Antibody variants against ribosomal RNA large subunit methyltransferase H

Target, from an unclassified Gemmatimonadota bacterium: MRYHVVALGGKRSRMKSAALRAACDEYLTRIRHYAKIEEQEGTVTRIPEKSRVIALTARGEGWSSLQLAELVGRWEMEGRDVTFVIGDAEGLPADVLDRAERRWSLGPLTLPHEIARVVLYEQLYRAHTIRRGEKYHRG

Starting antibody Fv: VH: QVQLQESGPGLVKPSQTLSLTCSFSGFSLIRRSNLVGWIRQPSGKGLEWLAHIDSEDKKKYNPSLKSRLTISKDTSKNQVSLKITSVTAADTAVYFCARLLRLGMIFDSWGQGTLVTVSS VL: DIQMTQSTSSLSASVGDRVTITCRASQSVIIELNWYQQKPGKAVKLLIYWISNLESGVPSRFSGSGSGTDYTLTISSLQQEDFATYFCQQSIGLPLTFGQGTKLEIK

The site on the target spans helix residues Gln67, Glu70, Leu71, Arg74, Glu78, Asp98 and Arg99, strand residues Arg102 and Arg103, and loop residues Glu49, Glu61, Trp63, Ala100 and Glu101. Antibody residues are marked heavy or light and numbered sequentially along each chain; residues without a chain label belong to the target.

Every structure and every effect on binding described here is computed rather than measured. Each variant is made from, and compared with, the working design, meaning the best so far.

1. In CDR-H1, heavy Arg31 forms a salt bridge with Asp98, and heavy Ser33 rests against the same residue. What do heavy R31K and S33A do together? Prediction: They are expected to destabilize the complex severely, and no reliable pose emerges. Lysine keeps the charge, so arginine's shape or serine's hydroxyl may matter, but their effects cannot be separated.

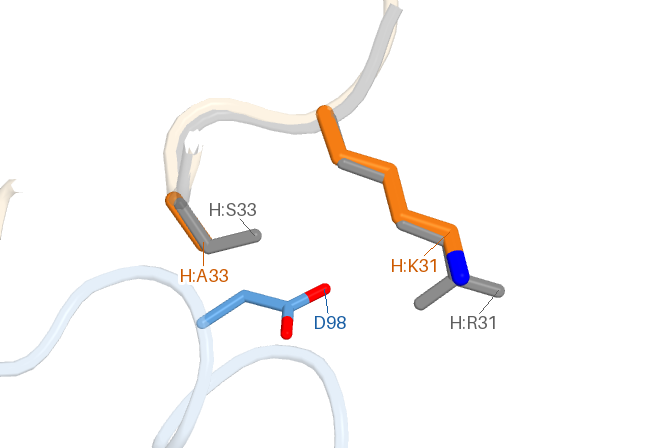
Heavy R31K and S33A overlaid on the earlier pose near Asp98, with old side chains gray, new ones orange and target residues blue. Throughout, dashed lines are the polar contacts of just the one model drawn; the text counts only contacts that most of the models share.

2. Heavy Arg32 pairs with Glu49 and lies against Arg99 despite their like charges. How does heavy R32W fare? Prediction: It is very harmful, leaving the antibody's placement uncertain. Tryptophan cannot form the salt bridge and may be too bulky here.

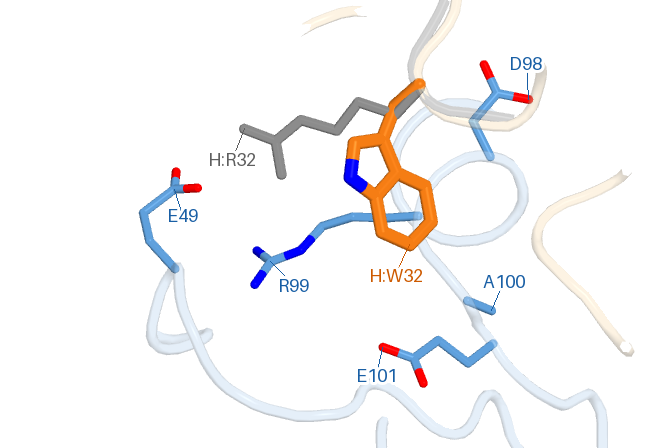
Heavy R32W overlaid on the earlier pose, with Glu49, Asp98 and Arg99.

3. Heavy Leu103 in CDR-H3 contacts target Arg102 and Arg103, while light Ile92 in CDR-L3 meets Arg74 through packing and a backbone hydrogen bond. What follows from heavy L103P with light I92T? Prediction: The pair is strongly deleterious, with no dependable pose. Proline could distort its loop, and threonine offers less nonpolar surface; either may be responsible.

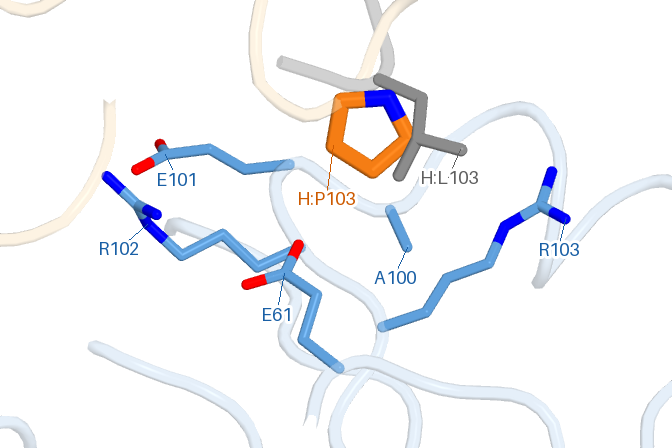
Heavy L103P with target Glu101, Arg102 and Arg103.

4. Light Asn53 in CDR-L2 only grazes Glu61. What is the effect of light N53K? Prediction: It is expected to boost binding greatly, and it joins the working design. The lysine holds no consistent contact in this model, so contacts do not explain the gain. Attraction to the nearby acidic Glu61 is plausible.

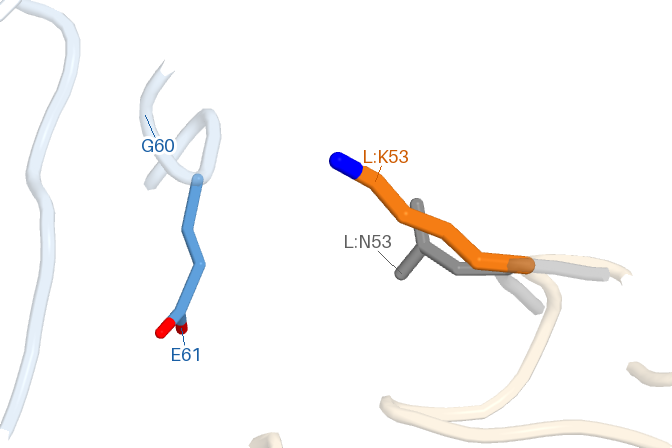
Light N53K with Gly60 and Glu61.

5. In the working design, heavy Arg32 still lies against Arg99, though without the Glu49 bridge. What about heavy R32Y? Prediction: Modelled binding diminishes sharply, and the antibody cannot be placed reliably. Both aromatic replacements fare badly, suggesting a need for arginine's flexible reach or its charge.

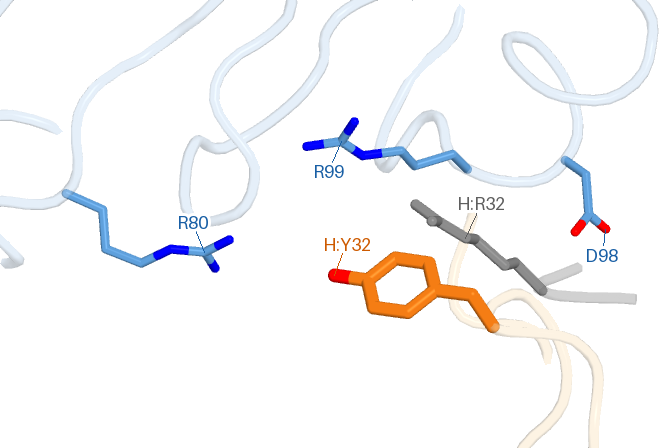
Heavy R32Y with Arg80, Asp98 and Arg99.

6. Heavy Ser33 touches Asp98, and light Ile30 in CDR-L1 sits against Gln67, Glu70 and Leu71. How do heavy S33R and light I30L affect the complex? Prediction: They are computed to destabilize it greatly, leaving no trustworthy pose. Arginine may crowd a small space, or leucine's different branching may fit the helix poorly.

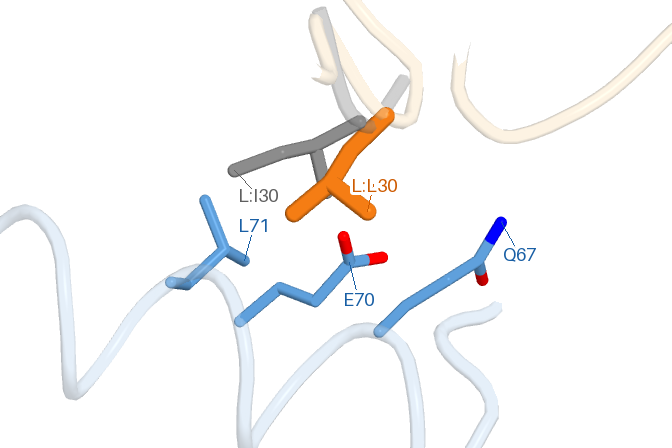
Light I30L overlaid on the earlier pose, with Gln67, Glu70 and Leu71.

7. Light Glu55 in CDR-L2 has no persistent target contact. What does light E55Q do? Prediction: It is neutral and is not kept. Glutamine finds no partner either, so this charge probably matters little to the interface.

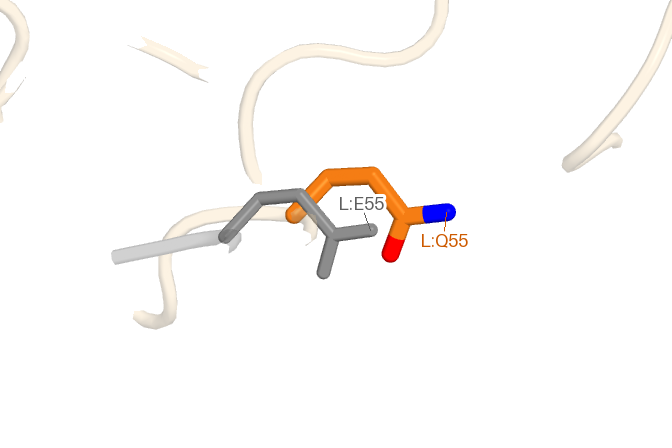
Light E55Q, with no target residue near enough to draw.

8. Heavy Arg102 leans on Arg99 and Glu101, whereas light Ser91 has no regular partner on the target. What comes of heavy R102Y with light S91D? Prediction: The combination is very harmful, and its pose is unresolved. Tyrosine may disrupt the CDR-H3 packing, or the new aspartate may be poorly accommodated.

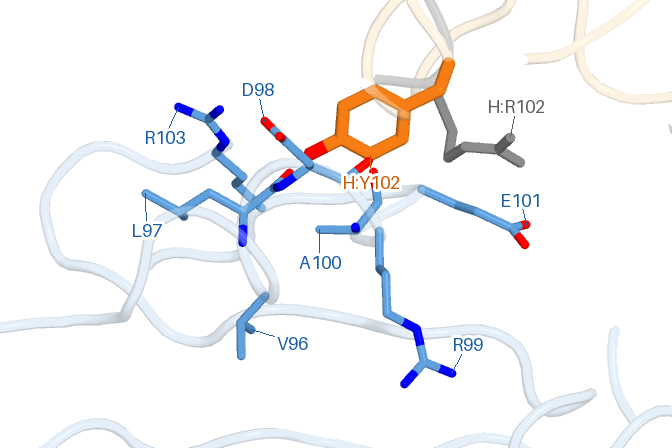
Heavy R102Y overlaid on the earlier pose, with Asp98, Arg99 and Glu101.

9. Heavy Arg31 is salt-bridged to Asp98. What happens with heavy R31E alone? Prediction: Expected binding drops steeply, with no credible pose. Reversing the charge probably turns attraction to Asp98 into repulsion.

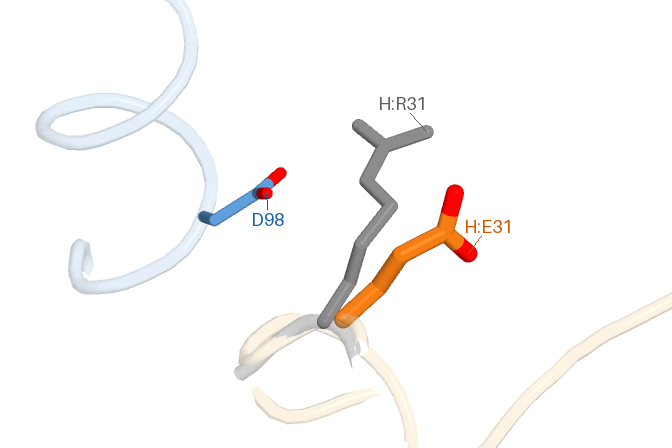
Heavy R31E overlaid on the earlier pose beside Asp98.

10. Heavy Leu103 nestles against target Arg102 and Arg103. How does heavy L103Q compare? Prediction: It is deleterious. Glutamine still touches Arg103 and hydrogen-bonds to the backbones of Leu97, Asp98 and Ala100, but its contact with target Arg102 disappears, as does the backbone bond between heavy Gly104 and Glu101. The new polar bonds apparently do not repay those losses.

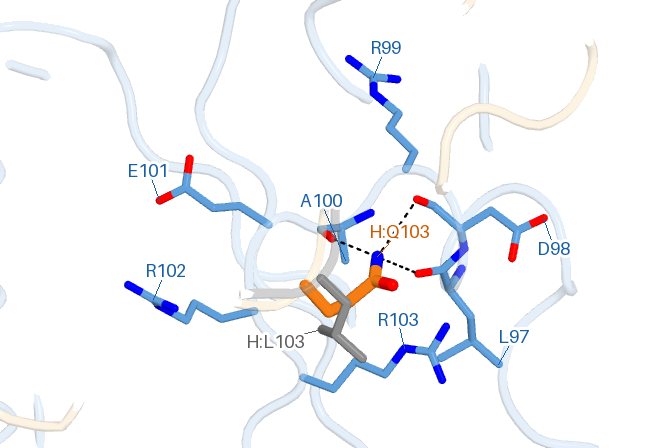
Heavy L103Q with the target stretch from Leu97 to Arg103.

11. Heavy Lys58 in CDR-H2 lacks a lasting contact, and light Ile31 touches Trp63 and Gln67. What do heavy K58D and light I31L do? Prediction: They are helpful, and both are carried forward. Heavy Asp58 just brushes Lys50, while light Leu31 shifts onto Glu61, which light Trp50 no longer touches. Hydrogen bonds appear from light Gln27 to Arg74 and from the light Ile30 backbone to target Arg102. Better charge matching or a resettled CDR-L1 could explain the gain, but neither mutation is tested alone.

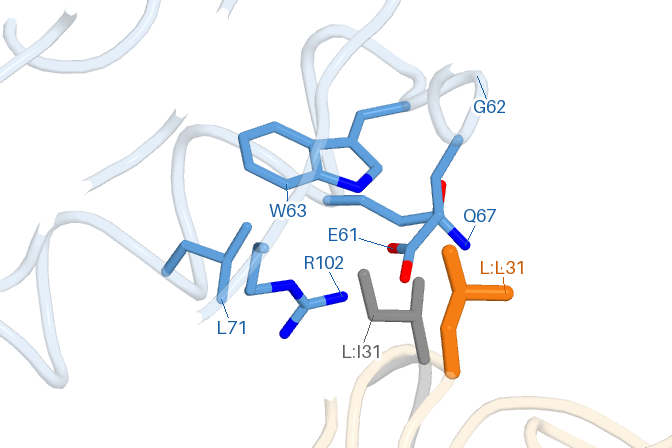
Light I31L with target Glu61, Trp63, Gln67 and Arg102.

12. Light Gly93 in CDR-L3 makes only glancing contact with Glu78. What results from light G93N? Prediction: It is expected to diminish binding. Asparagine hydrogen-bonds to Arg74, light Trp50 regains Glu61, and heavy Glu56 is no longer close to the like-charged Glu49. However, both hydrogen bonds gained in variant 11 vanish. That trade, or the loss of glycine's flexibility, may account for the cost.

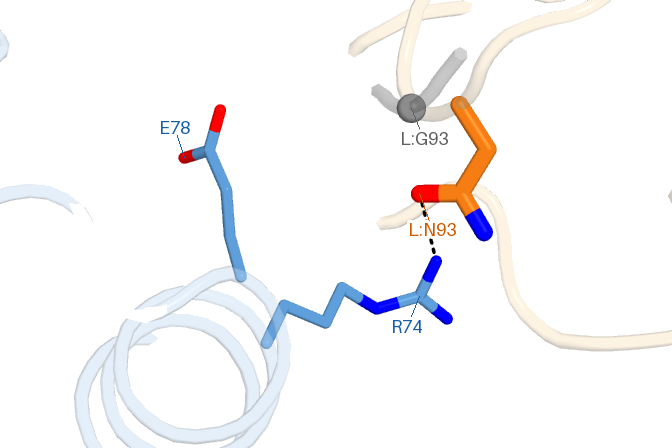
Light G93N with Arg74 and Glu78.

13. Heavy Gly104 bonds backbone to backbone with Glu101, and light Leu31 rests on Glu61. How do heavy G104S and light L31K fare? Prediction: They are highly deleterious, yielding no convincing pose. A serine side chain may obstruct the close backbone approach, or lysine may be repelled by target Arg102.

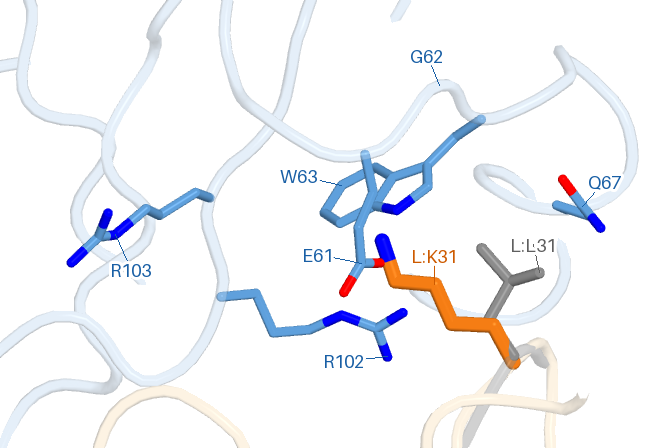
Light L31K overlaid on the earlier pose, with target Glu61, Trp63 and Arg102.

14. Light Glu32 lies along target Arg102 and forms a salt bridge with it, but also sits near the like-charged Glu61. What does light E32D change? Prediction: It is computed to stabilize the complex and enters the working design. Aspartate keeps the bridge, and its shorter reach probably eases repulsion from Glu61. Light Leu31 moves to Trp63 and Gln67, and light Trp50 returns to Glu61, although the light Ile30 backbone bond is lost.

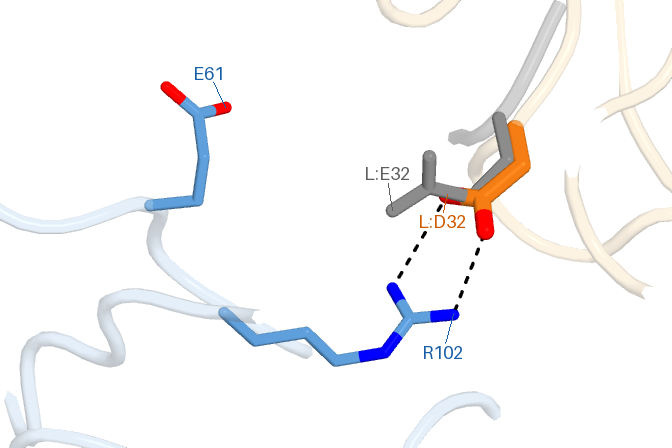
Light E32D with target Glu61 and Arg102.

15. Light Leu31 contacts Trp63 and Gln67, and light Lys53 now forms a salt bridge with Glu61. What about light L31F with light K53N? Prediction: The pair is harmful. Phenylalanine keeps the same partners and heavy Arg102 gains contact with Ala100, but neither light Asn53 nor light Trp50 holds Glu61. Variant 4 makes the lost lysine a likely cause, though phenylalanine may contribute.

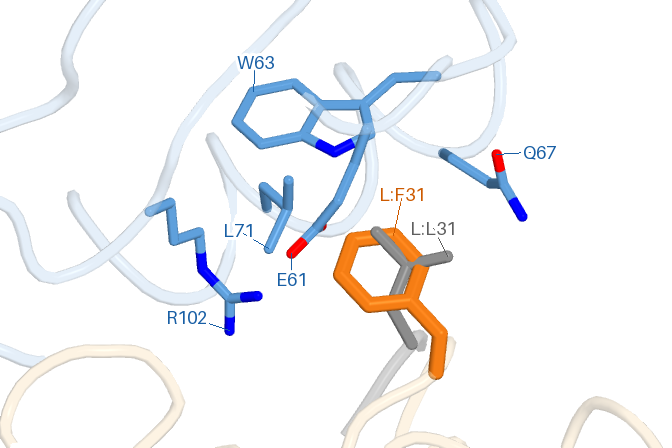
Light L31F with Glu61, Trp63 and Gln67.

16. Heavy Ser33 touches Asp98, and their backbones share a hydrogen bond. What is the effect of heavy S33P? Prediction: The modelled complex is destabilized. Proline keeps the packing but loses the bond, probably because it has no amide hydrogen to donate.

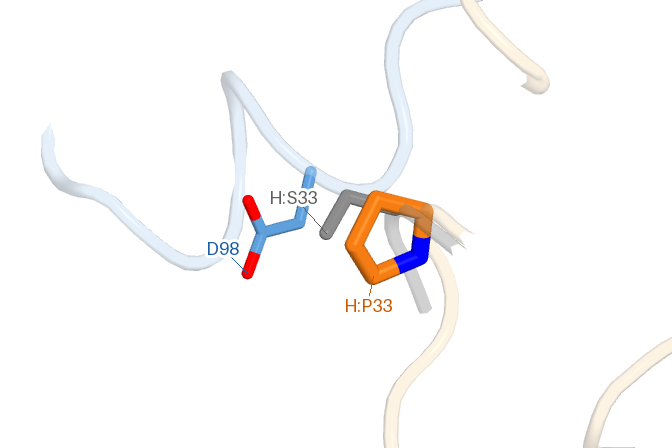
Heavy S33P beside Asp98.

17. Heavy Ile30 in CDR-H1 makes no sustained target contact. How does heavy I30R fare? Prediction: It is harmless but brings no gain, and is not retained. Arginine also finds no partner, suggesting that added positive charge helps only where it is suitably placed.

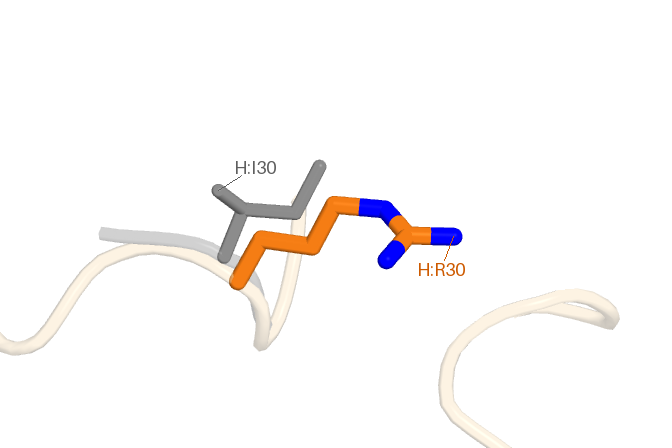
Heavy I30R, with no target residue near enough to draw.

The best design is variant 14, which carries heavy K58D and light I31L, E32D and N53K. It is predicted to bind far better than the start, with a confidently modelled interface.

Its sequence: VH: QVQLQESGPGLVKPSQTLSLTCSFSGFSLIRRSNLVGWIRQPSGKGLEWLAHIDSEDDKKYNPSLKSRLTISKDTSKNQVSLKITSVTAADTAVYFCARLLRLGMIFDSWGQGTLVTVSS VL: DIQMTQSTSSLSASVGDRVTITCRASQSVILDLNWYQQKPGKAVKLLIYWISKLESGVPSRFSGSGSGTDYTLTISSLQQEDFATYFCQQSIGLPLTFGQGTKLEIK

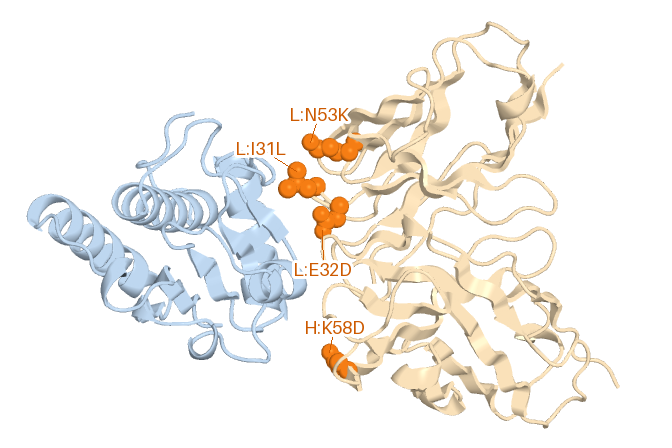
The final complex, with the target pale blue, the antibody pale orange and side chains that differ from the start as orange spheres.

On the heavy chain, the predictions favor arginines at positions 31 and 32, pairing with Asp98 and Glu49, and small residues at 33 and 104, whose backbones bond to Asp98 and Glu101. Heavy Arg102 and the nonpolar heavy Leu103 supply packing along the target stretch from Arg99 to Arg103.

On the light chain, they favor a short acid at position 32 for target Arg102, and lysine at 53, which joins light Trp50 at Glu61. Aliphatic light Ile30, Leu31 and Ile92 cover Trp63 and the helix from Gln67 to Arg74, while light Ser28 hydrogen-bonds to Glu70. Support is less direct for those aliphatic residues and for heavy Arg102 and Gly104, which change only in paired mutations; light Ser28 and Trp50 are never varied.

The predictions disfavor an acid at heavy 31, aromatics at heavy 32 and proline at heavy 33. They also disfavor glutamine at heavy 103 and asparagine at light 93, where new side-chain hydrogen bonds come at the expense of existing contacts.